# Swap by swap: a minibinder for a bacteriocin immunity protein

The target is the bacteriocin immunity protein from *Secundilactobacillus kimchicus*.

Target sequence: MEVTKEQLNQLVDKAVEEKLSAMVDKPKRPREWTKLSQEIENHLSHFGNPDAYQLKNSINTILRIKLHVRNVYQINSSNINEARKIVQGLLNTI

Starting binder: MDAIERVKERYERIAEKIKEKGLPEFYELFPEVFEAALEEAKKSGDFDDVNAALNFGEFIARH

A model of the two together, with the target as the first chain:
Amino acid sequence: MEVTKEQLNQLVDKAVEEKLSAMVDKPKRPREWTKLSQEIENHLSHFGNPDAYQLKNSINTILRIKLHVRNVYQINSSNINEARKIVQGLLNTI
Amino acid sequence: MDAIERVKERYERIAEKIKEKGLPEFYELFPEVFEAALEEAKKSGDFDDVNAALNFGEFIARH
Repeated sequence: MEVTKEQLNQLVDKAVEEKLSAMVDKPKRPREWTKLSQEIENHLSHFGNPDAYQLKNSINTILRIKLHVRNVYQINSSNINEARKIVQGLLNTI
Repeated sequence: MDAIERVKERYERIAEKIKEKGLPEFYELFPEVFEAALEEAKKSGDFDDVNAALNFGEFIARH
């Protein structure tokens, strides 16, 4: 199976463009959650996969339960301060 | 042993290790999250959230 570097770059660029277009056409991901999610991923990156991936999933689940929301996209300006406190507590334990 | 008993036993082992390590930030959070996830799993039959909570607890208990 061969994929040239150029073909890979084109696939990545297309996927990014399609994702950005979908974000404009769908209910938007709240800015507060987007920033927090990126901070979590950045913190977890040094664990490597699959640990980083599994920890992110667990943190998302714990946030949903503690904040009484069904979806992390319900983390917004009204509950972001509480979400950040929960995340900080969780990241401090690992 | 059924699924509910299995996850309760796993929870108890993890919770004891967290207590031994002295992780006070997690003492109240972990039981609360586990019980809420378990109640939902009893209704839905879906244990994904229970397992996610237990995986996190086990990770911090090991590290």

Every structure and change in binding described here is a computed prediction, with nothing measured.

## E32S/V33I

Both swaps sit in the binder's second helix. Glu32 forms a salt bridge with target Lys66, while Val33 nestles against the target's Ile62, Ile65 and Lys66.

The variant is predicted to weaken binding relative to the start. Ser32 makes no lasting contact, and Ile33 touches only Ile62. Losing the charge pair is a likely cost, though reduced packing could contribute.

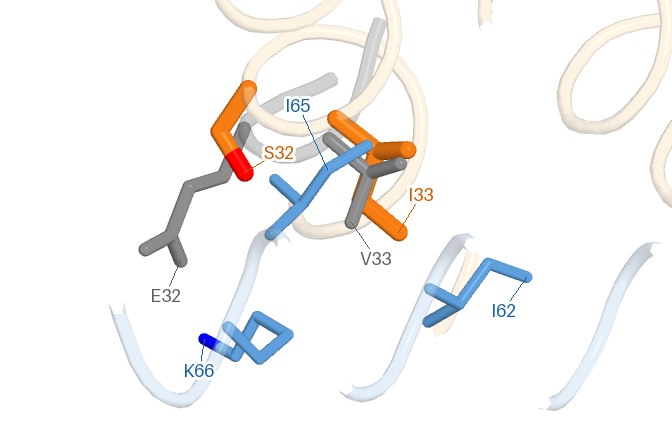
E32S/V33I, with old side chains in gray, new ones in orange, and target Ile62, Ile65 and Lys66 in blue. These views use one predicted model apiece and draw its polar contacts as dashes; the text counts only contacts that most of the models share.

## A52V/F56I

In the binder's third helix, Ala52 touches target Thr61 and makes a backbone hydrogen bond to Ser58. Binder Phe56 lies among the target's Leu55, Ser58, Ile59, Ile62, Leu90 and Ile94.

Together, the swaps are predicted to weaken binding sharply. Val52 meets Ser58 and Thr61 without the hydrogen bond, and Ile56 misses Ile59 and Leu90. Isoleucine is probably too small for this broad hydrophobic patch.

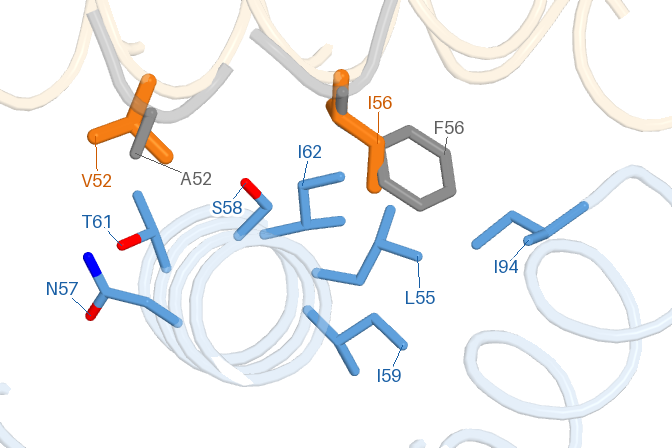
A52V/F56I beside target Leu55, Ser58, Ile59, Thr61, Ile62 and Ile94.

## V33F/F56W/F59I

Binder Val33 and Phe56, which both touch target Ile62, grow larger. Binder Phe59, which covers the target's Phe47, Asp51, Leu55 and Ile94, shrinks.

Predicted binding weakens greatly. Trp56 keeps the old ring's partners, but Phe33 loses target Ile65 and Ile59 retains only Leu55. Binder Arg62 gains a salt bridge to Asp51 and binder His63 reaches Phe47, apparently too little to offset the lost packing.

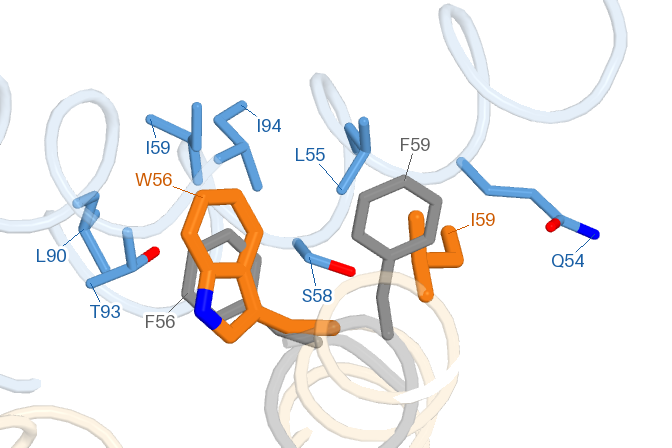
F56W/F59I near target Leu55, Ser58, Ile59, Leu90 and Ile94.

## E9A/R62N

In the starting binder, neither Glu9 in the first helix nor Arg62 in the third keeps hold of the target.

This pair is predicted to strengthen binding, making it the best design so far. Ala9 and Asn62 also lack lasting target contacts, so the interface does not explain the gain.

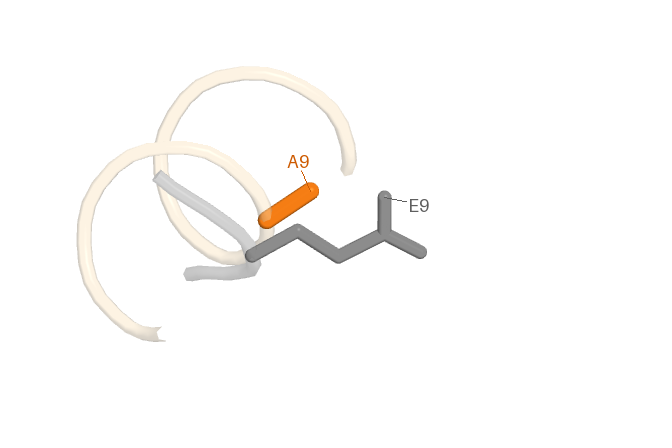
E9A, with no target residue near enough to draw.

## A36T/A53V

Binder Ala36, in the second helix, just grazes target Ile65. Ala53, in the third, has no regular partner on the target.

The swaps are predicted to strengthen binding, and both carry forward. Thr36 rests against Ile65, and Val53 brushes the target's Thr61, Ile62 and Ile65, although binder Val33 leaves Ile62. The slightly larger side chains plausibly fill spare room around Ile65.

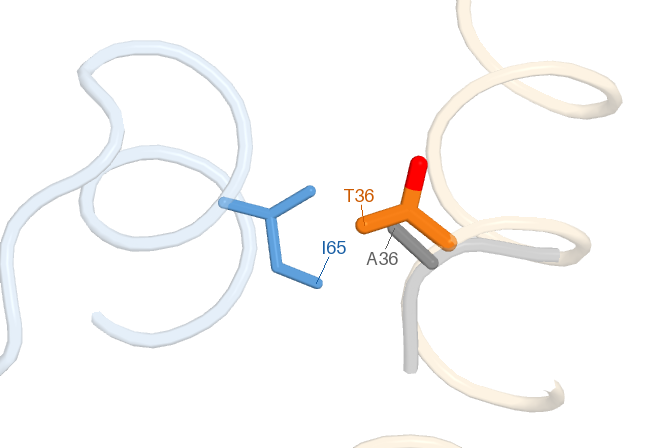
A36T next to target Ile65.

## M1H/V33S/T36P

Met1, at the binder's tip, lies outside the interface. Binder Val33 now touches target Ile65 and Lys66, and Thr36 shares Ile65.

The prediction is a large weakening of binding. His1 stays uninvolved, Ser33 touches only target Ile62, and Pro36 still meets Ile65. Proline probably disturbs the helix, while serine offers little to a greasy surface.

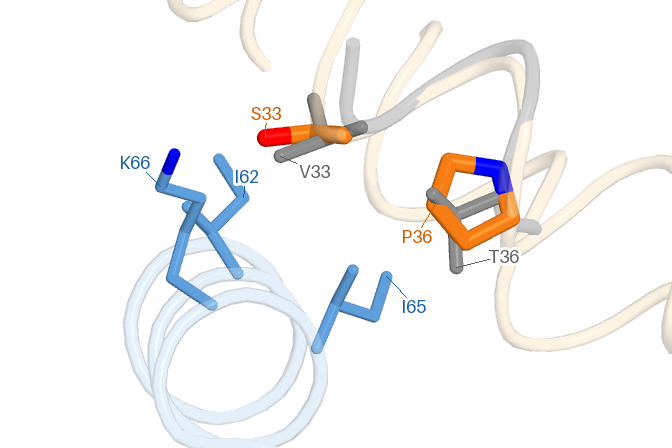
V33S/T36P with target Ile62, Ile65 and Lys66.

## V33T/T36W

Of these two binder residues touching target Ile65, Val33 becomes more polar and Thr36 much bulkier.

Against the best design so far, this is predicted to weaken binding. Thr33 trades target Lys66 for Ile62, and Trp36 keeps Ile65 while reaching target His68. A hydroxyl among isoleucines or an awkwardly large ring could outweigh that extra reach.

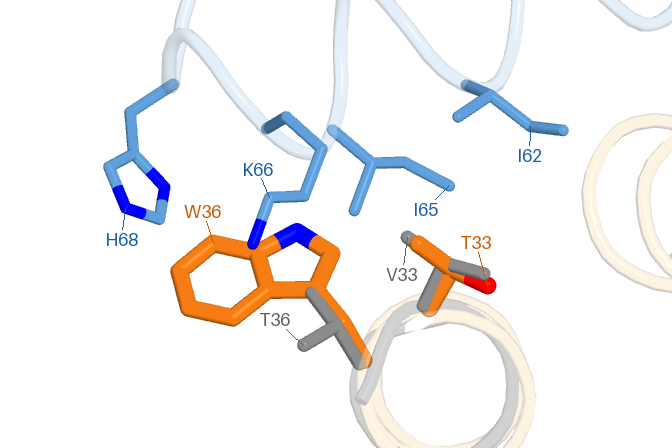
V33T/T36W alongside target Ile62, Ile65, Lys66 and His68.

## P24E/F26L/S44T

All three positions belong to the binder's second helix. Only Phe26 engages the target, at Leu90 and Thr93.

The trio is predicted to strengthen binding and joins the best design so far. Leu26 keeps just Thr93, while Glu24 and Thr44 remain off the interface. Binder Glu25 picks up target Gly89, and binder Val33 shifts from target Lys66 to Ile62. The helix may settle more comfortably, but no single swap can take the credit.

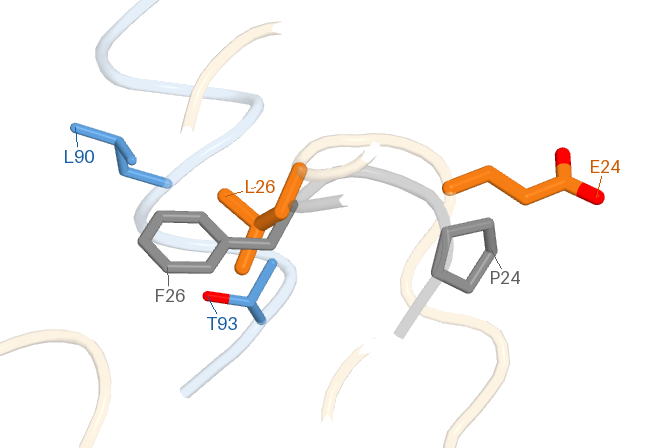
P24E/F26L near target Leu90 and Thr93.

## A37V/D49L

Binder Ala37, in the second helix, skims target Ile65. Asp49, in the third, leans on target Thr61 and forms a salt bridge with Arg64.

This variant is predicted to weaken binding severely. It cannot be placed reliably on the target, so its contacts are unknown. Leucine cannot pair with arginine's charge, which is one likely cause; crowding by Val37 is another possibility.

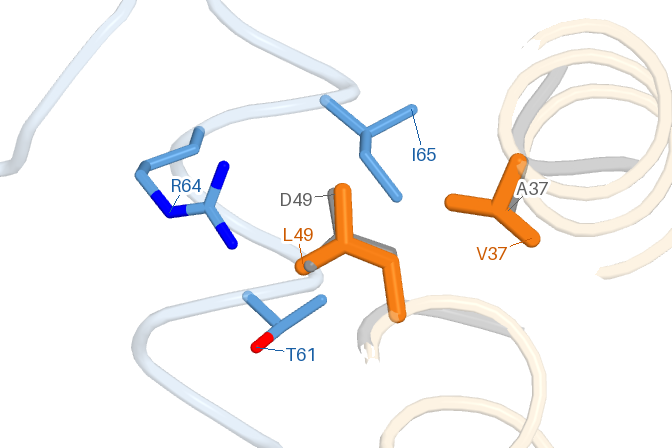
A37V/D49L laid onto the earlier design's pose, beside target Thr61, Arg64 and Ile65.

## E32L/F56S

Binder Glu32 pairs with target Lys66, and binder Phe56 covers the target's hydrophobic patch around Leu55, Ile59 and Leu90.

Replacing both is predicted to weaken binding by a wide margin. Leu32 only grazes Lys66. Ser56 touches just the target's Ser58, Thr61 and Ile62, and binder Ala52 loses its hydrogen bond. The variant appears to give up a hydrophobic anchor and a charge pair at once.

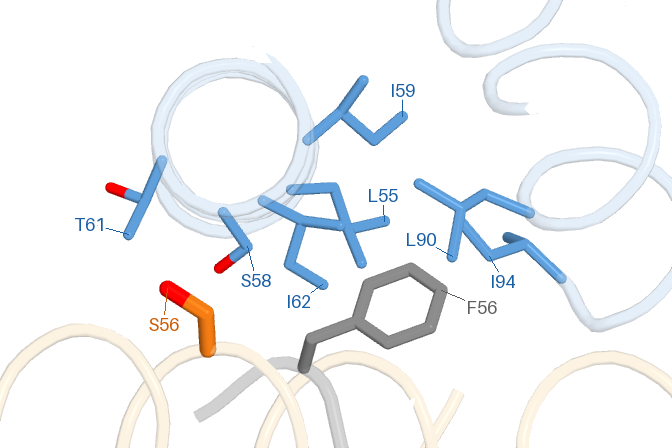
F56S among target Leu55, Ser58, Ile59, Ile62, Leu90 and Ile94.

## L26F/F59Y/I60V

Binder Leu26 and Ile60 both touch target Thr93. Binder Phe59 sits against the target's Phe47, Asp51, Leu55 and Ile94.

Binding is predicted to weaken. Tyr59 and Val60 keep the same partners, and Phe26 regains target Leu90, but binder Glu25 loses target Gly89 and Thr93. This fits the idea that a ring at position 26 seats the helix less well, though that swap is not isolated.

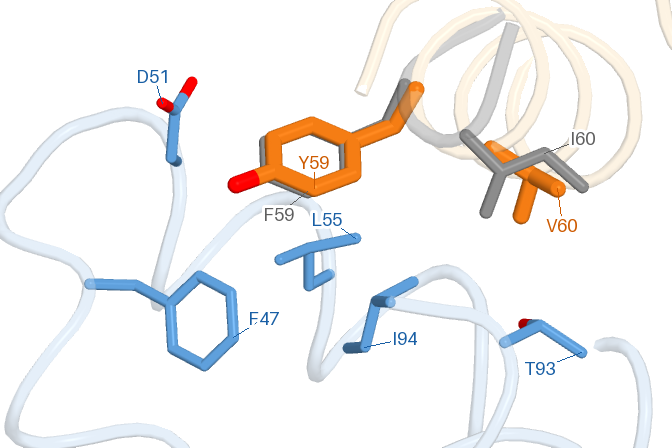
F59Y/I60V with target Phe47, Asp51, Leu55, Thr93 and Ile94.

## L29V/V53A

From the binder's second helix, Leu29 spans target Lys66 and Leu90. Binder Val53 lightly touches the target's Thr61, Ile62 and Ile65.

Trimming both is predicted to weaken binding. Val29 no longer reaches Leu90, and Ala53 drops out of the interface. The shorter side chains probably leave hydrophobic surface uncovered.

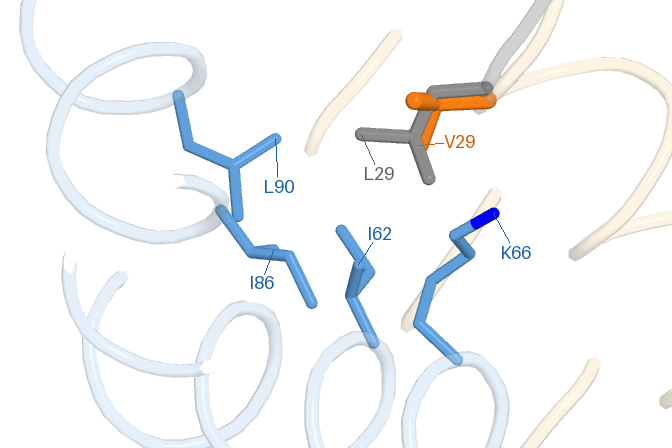
L29V facing target Ile62, Lys66, Ile86 and Leu90.

## L23M/V53I

Leu23, in a binder loop, rests on target Thr93, while binder Val53 skims the target's Thr61, Ile62 and Ile65.

Predicted binding is essentially unchanged, and neither swap is kept. Met23 and Ile53 reproduce the old contacts, suggesting that both positions tolerate similar hydrophobic residues.

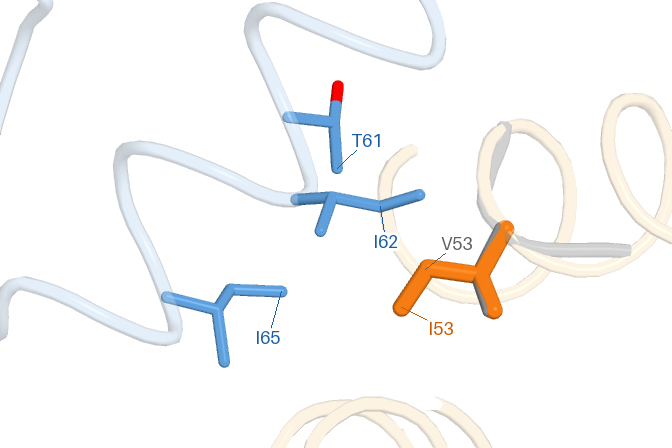
V53I beside target Thr61, Ile62 and Ile65.

## E25Y/L26I/D49H

Binder Glu25 touches target Gly89 and Thr93, and Leu26 shares Thr93. Binder Asp49 holds its salt bridge to target Arg64.

These swaps are predicted to weaken binding greatly. Tyr25 keeps only Gly89, Ile26 stays on Thr93, and His49 offers Arg64 a hydrogen bond in place of the salt bridge. The missing charge may matter, but binder Leu29, Glu32 and Phe59 also lose packing.

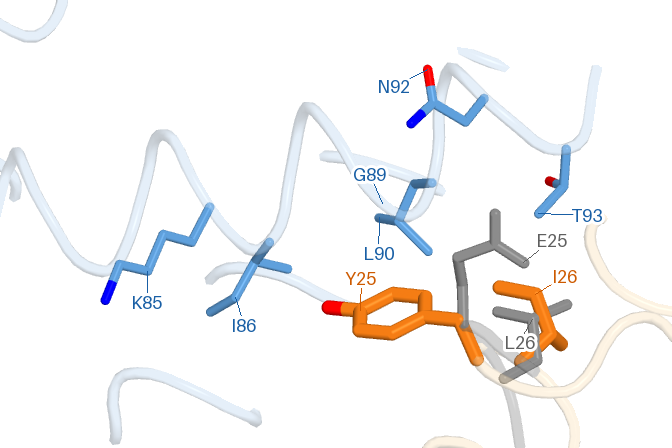
E25Y/L26I near target Ile86, Gly89, Leu90 and Thr93.

## L29F/A52L

Binder Leu29 lies against target Lys66 and Leu90, and binder Ala52 sits close to target Ser58 and Thr61.

Enlarging them is predicted to weaken binding. Both keep their partners, with Phe29 adding target Ile62 and Leu52 adding target Asn57. However, binder Glu25 and Glu32 lose their packing against target Gly89 and Lys66, respectively. The added bulk may nudge its neighbors away.

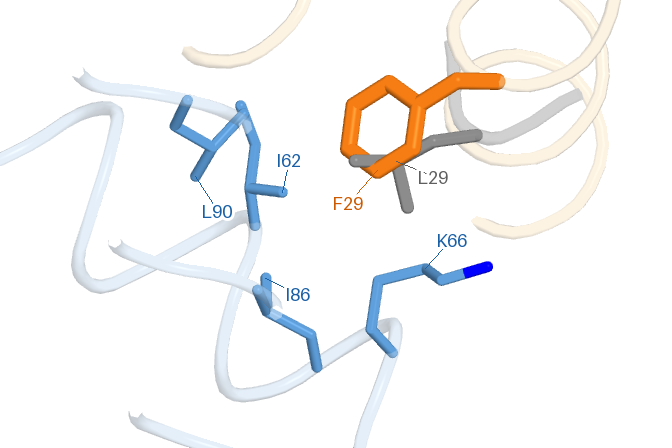
L29F with target Ile62, Lys66, Ile86 and Leu90.

## L29Q/E32V/D49E

Binder Leu29 touches target Lys66 and Leu90, while binder Glu32 and Asp49 pair with target Lys66 and Arg64, respectively.

A steep weakening of binding is predicted. Glu49 preserves its salt bridge, but Gln29 merely brushes Lys66, Val32 has no lasting contact, and binder Glu25 comes away. The damage probably lies mostly in the second helix.

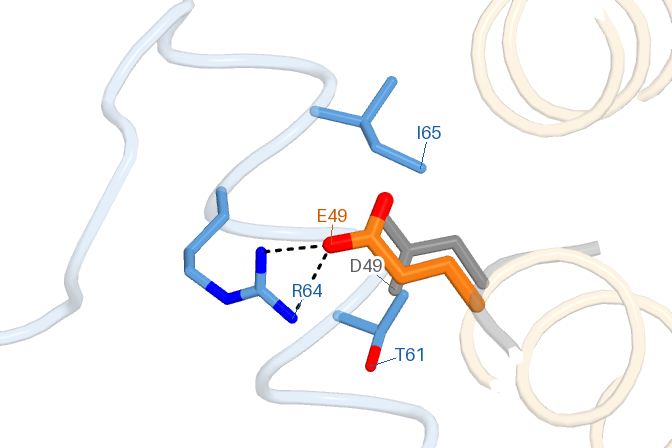
D49E next to target Thr61, Arg64 and Ile65.

## The final design: E9A/P24E/F26L/A36T/S44T/A53V/R62N

The best design overall is: MDAIERVKARYERIAEKIKEKGLEELYELFPEVFETALEEAKKTGDFDDVNAVLNFGEFIANH

It is predicted to bind much more strongly than the start, with a confidently modelled interface.

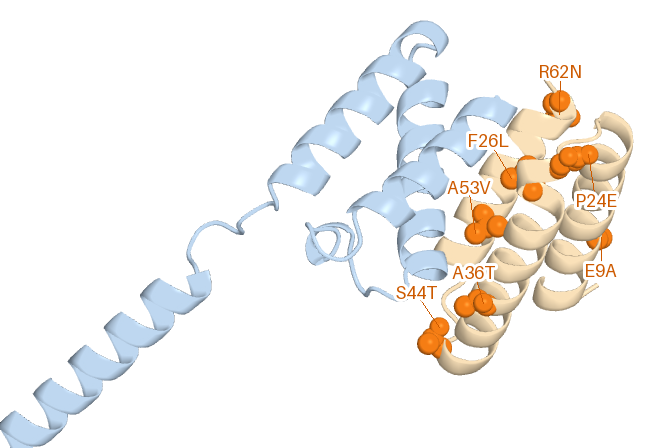
The final complex, with the target in pale blue, the binder in pale orange, and side chains that differ from the start as orange spheres.

## What this target wants

The predictions favor a hydrophobic center flanked by charge pairs. On the binder's third helix, Phe56 covers the target's patch around Leu55, Ile59, Ile62 and Leu90, and Phe59 extends that cover to Phe47. Small Ala52 sits where the binder's backbone bonds to target Ser58. Acidic binder residues, Glu32 and Asp49, meet target Lys66 and Arg64.

Around these, the predictions favor moderately sized binder residues: leucines at 26 and 29 for target Thr93 and Leu90, Val33 and Thr36 for target Ile65, and valine or isoleucine at 53.

They disfavor variants that shrink the two phenylalanines, remove either acid, put proline at 36, or make 29 or 33 polar or bulkier. Because the swaps come in groups, these preferences are inferences, but every predicted gain leaves the central residues intact and changes the edges of the interface or positions beyond it.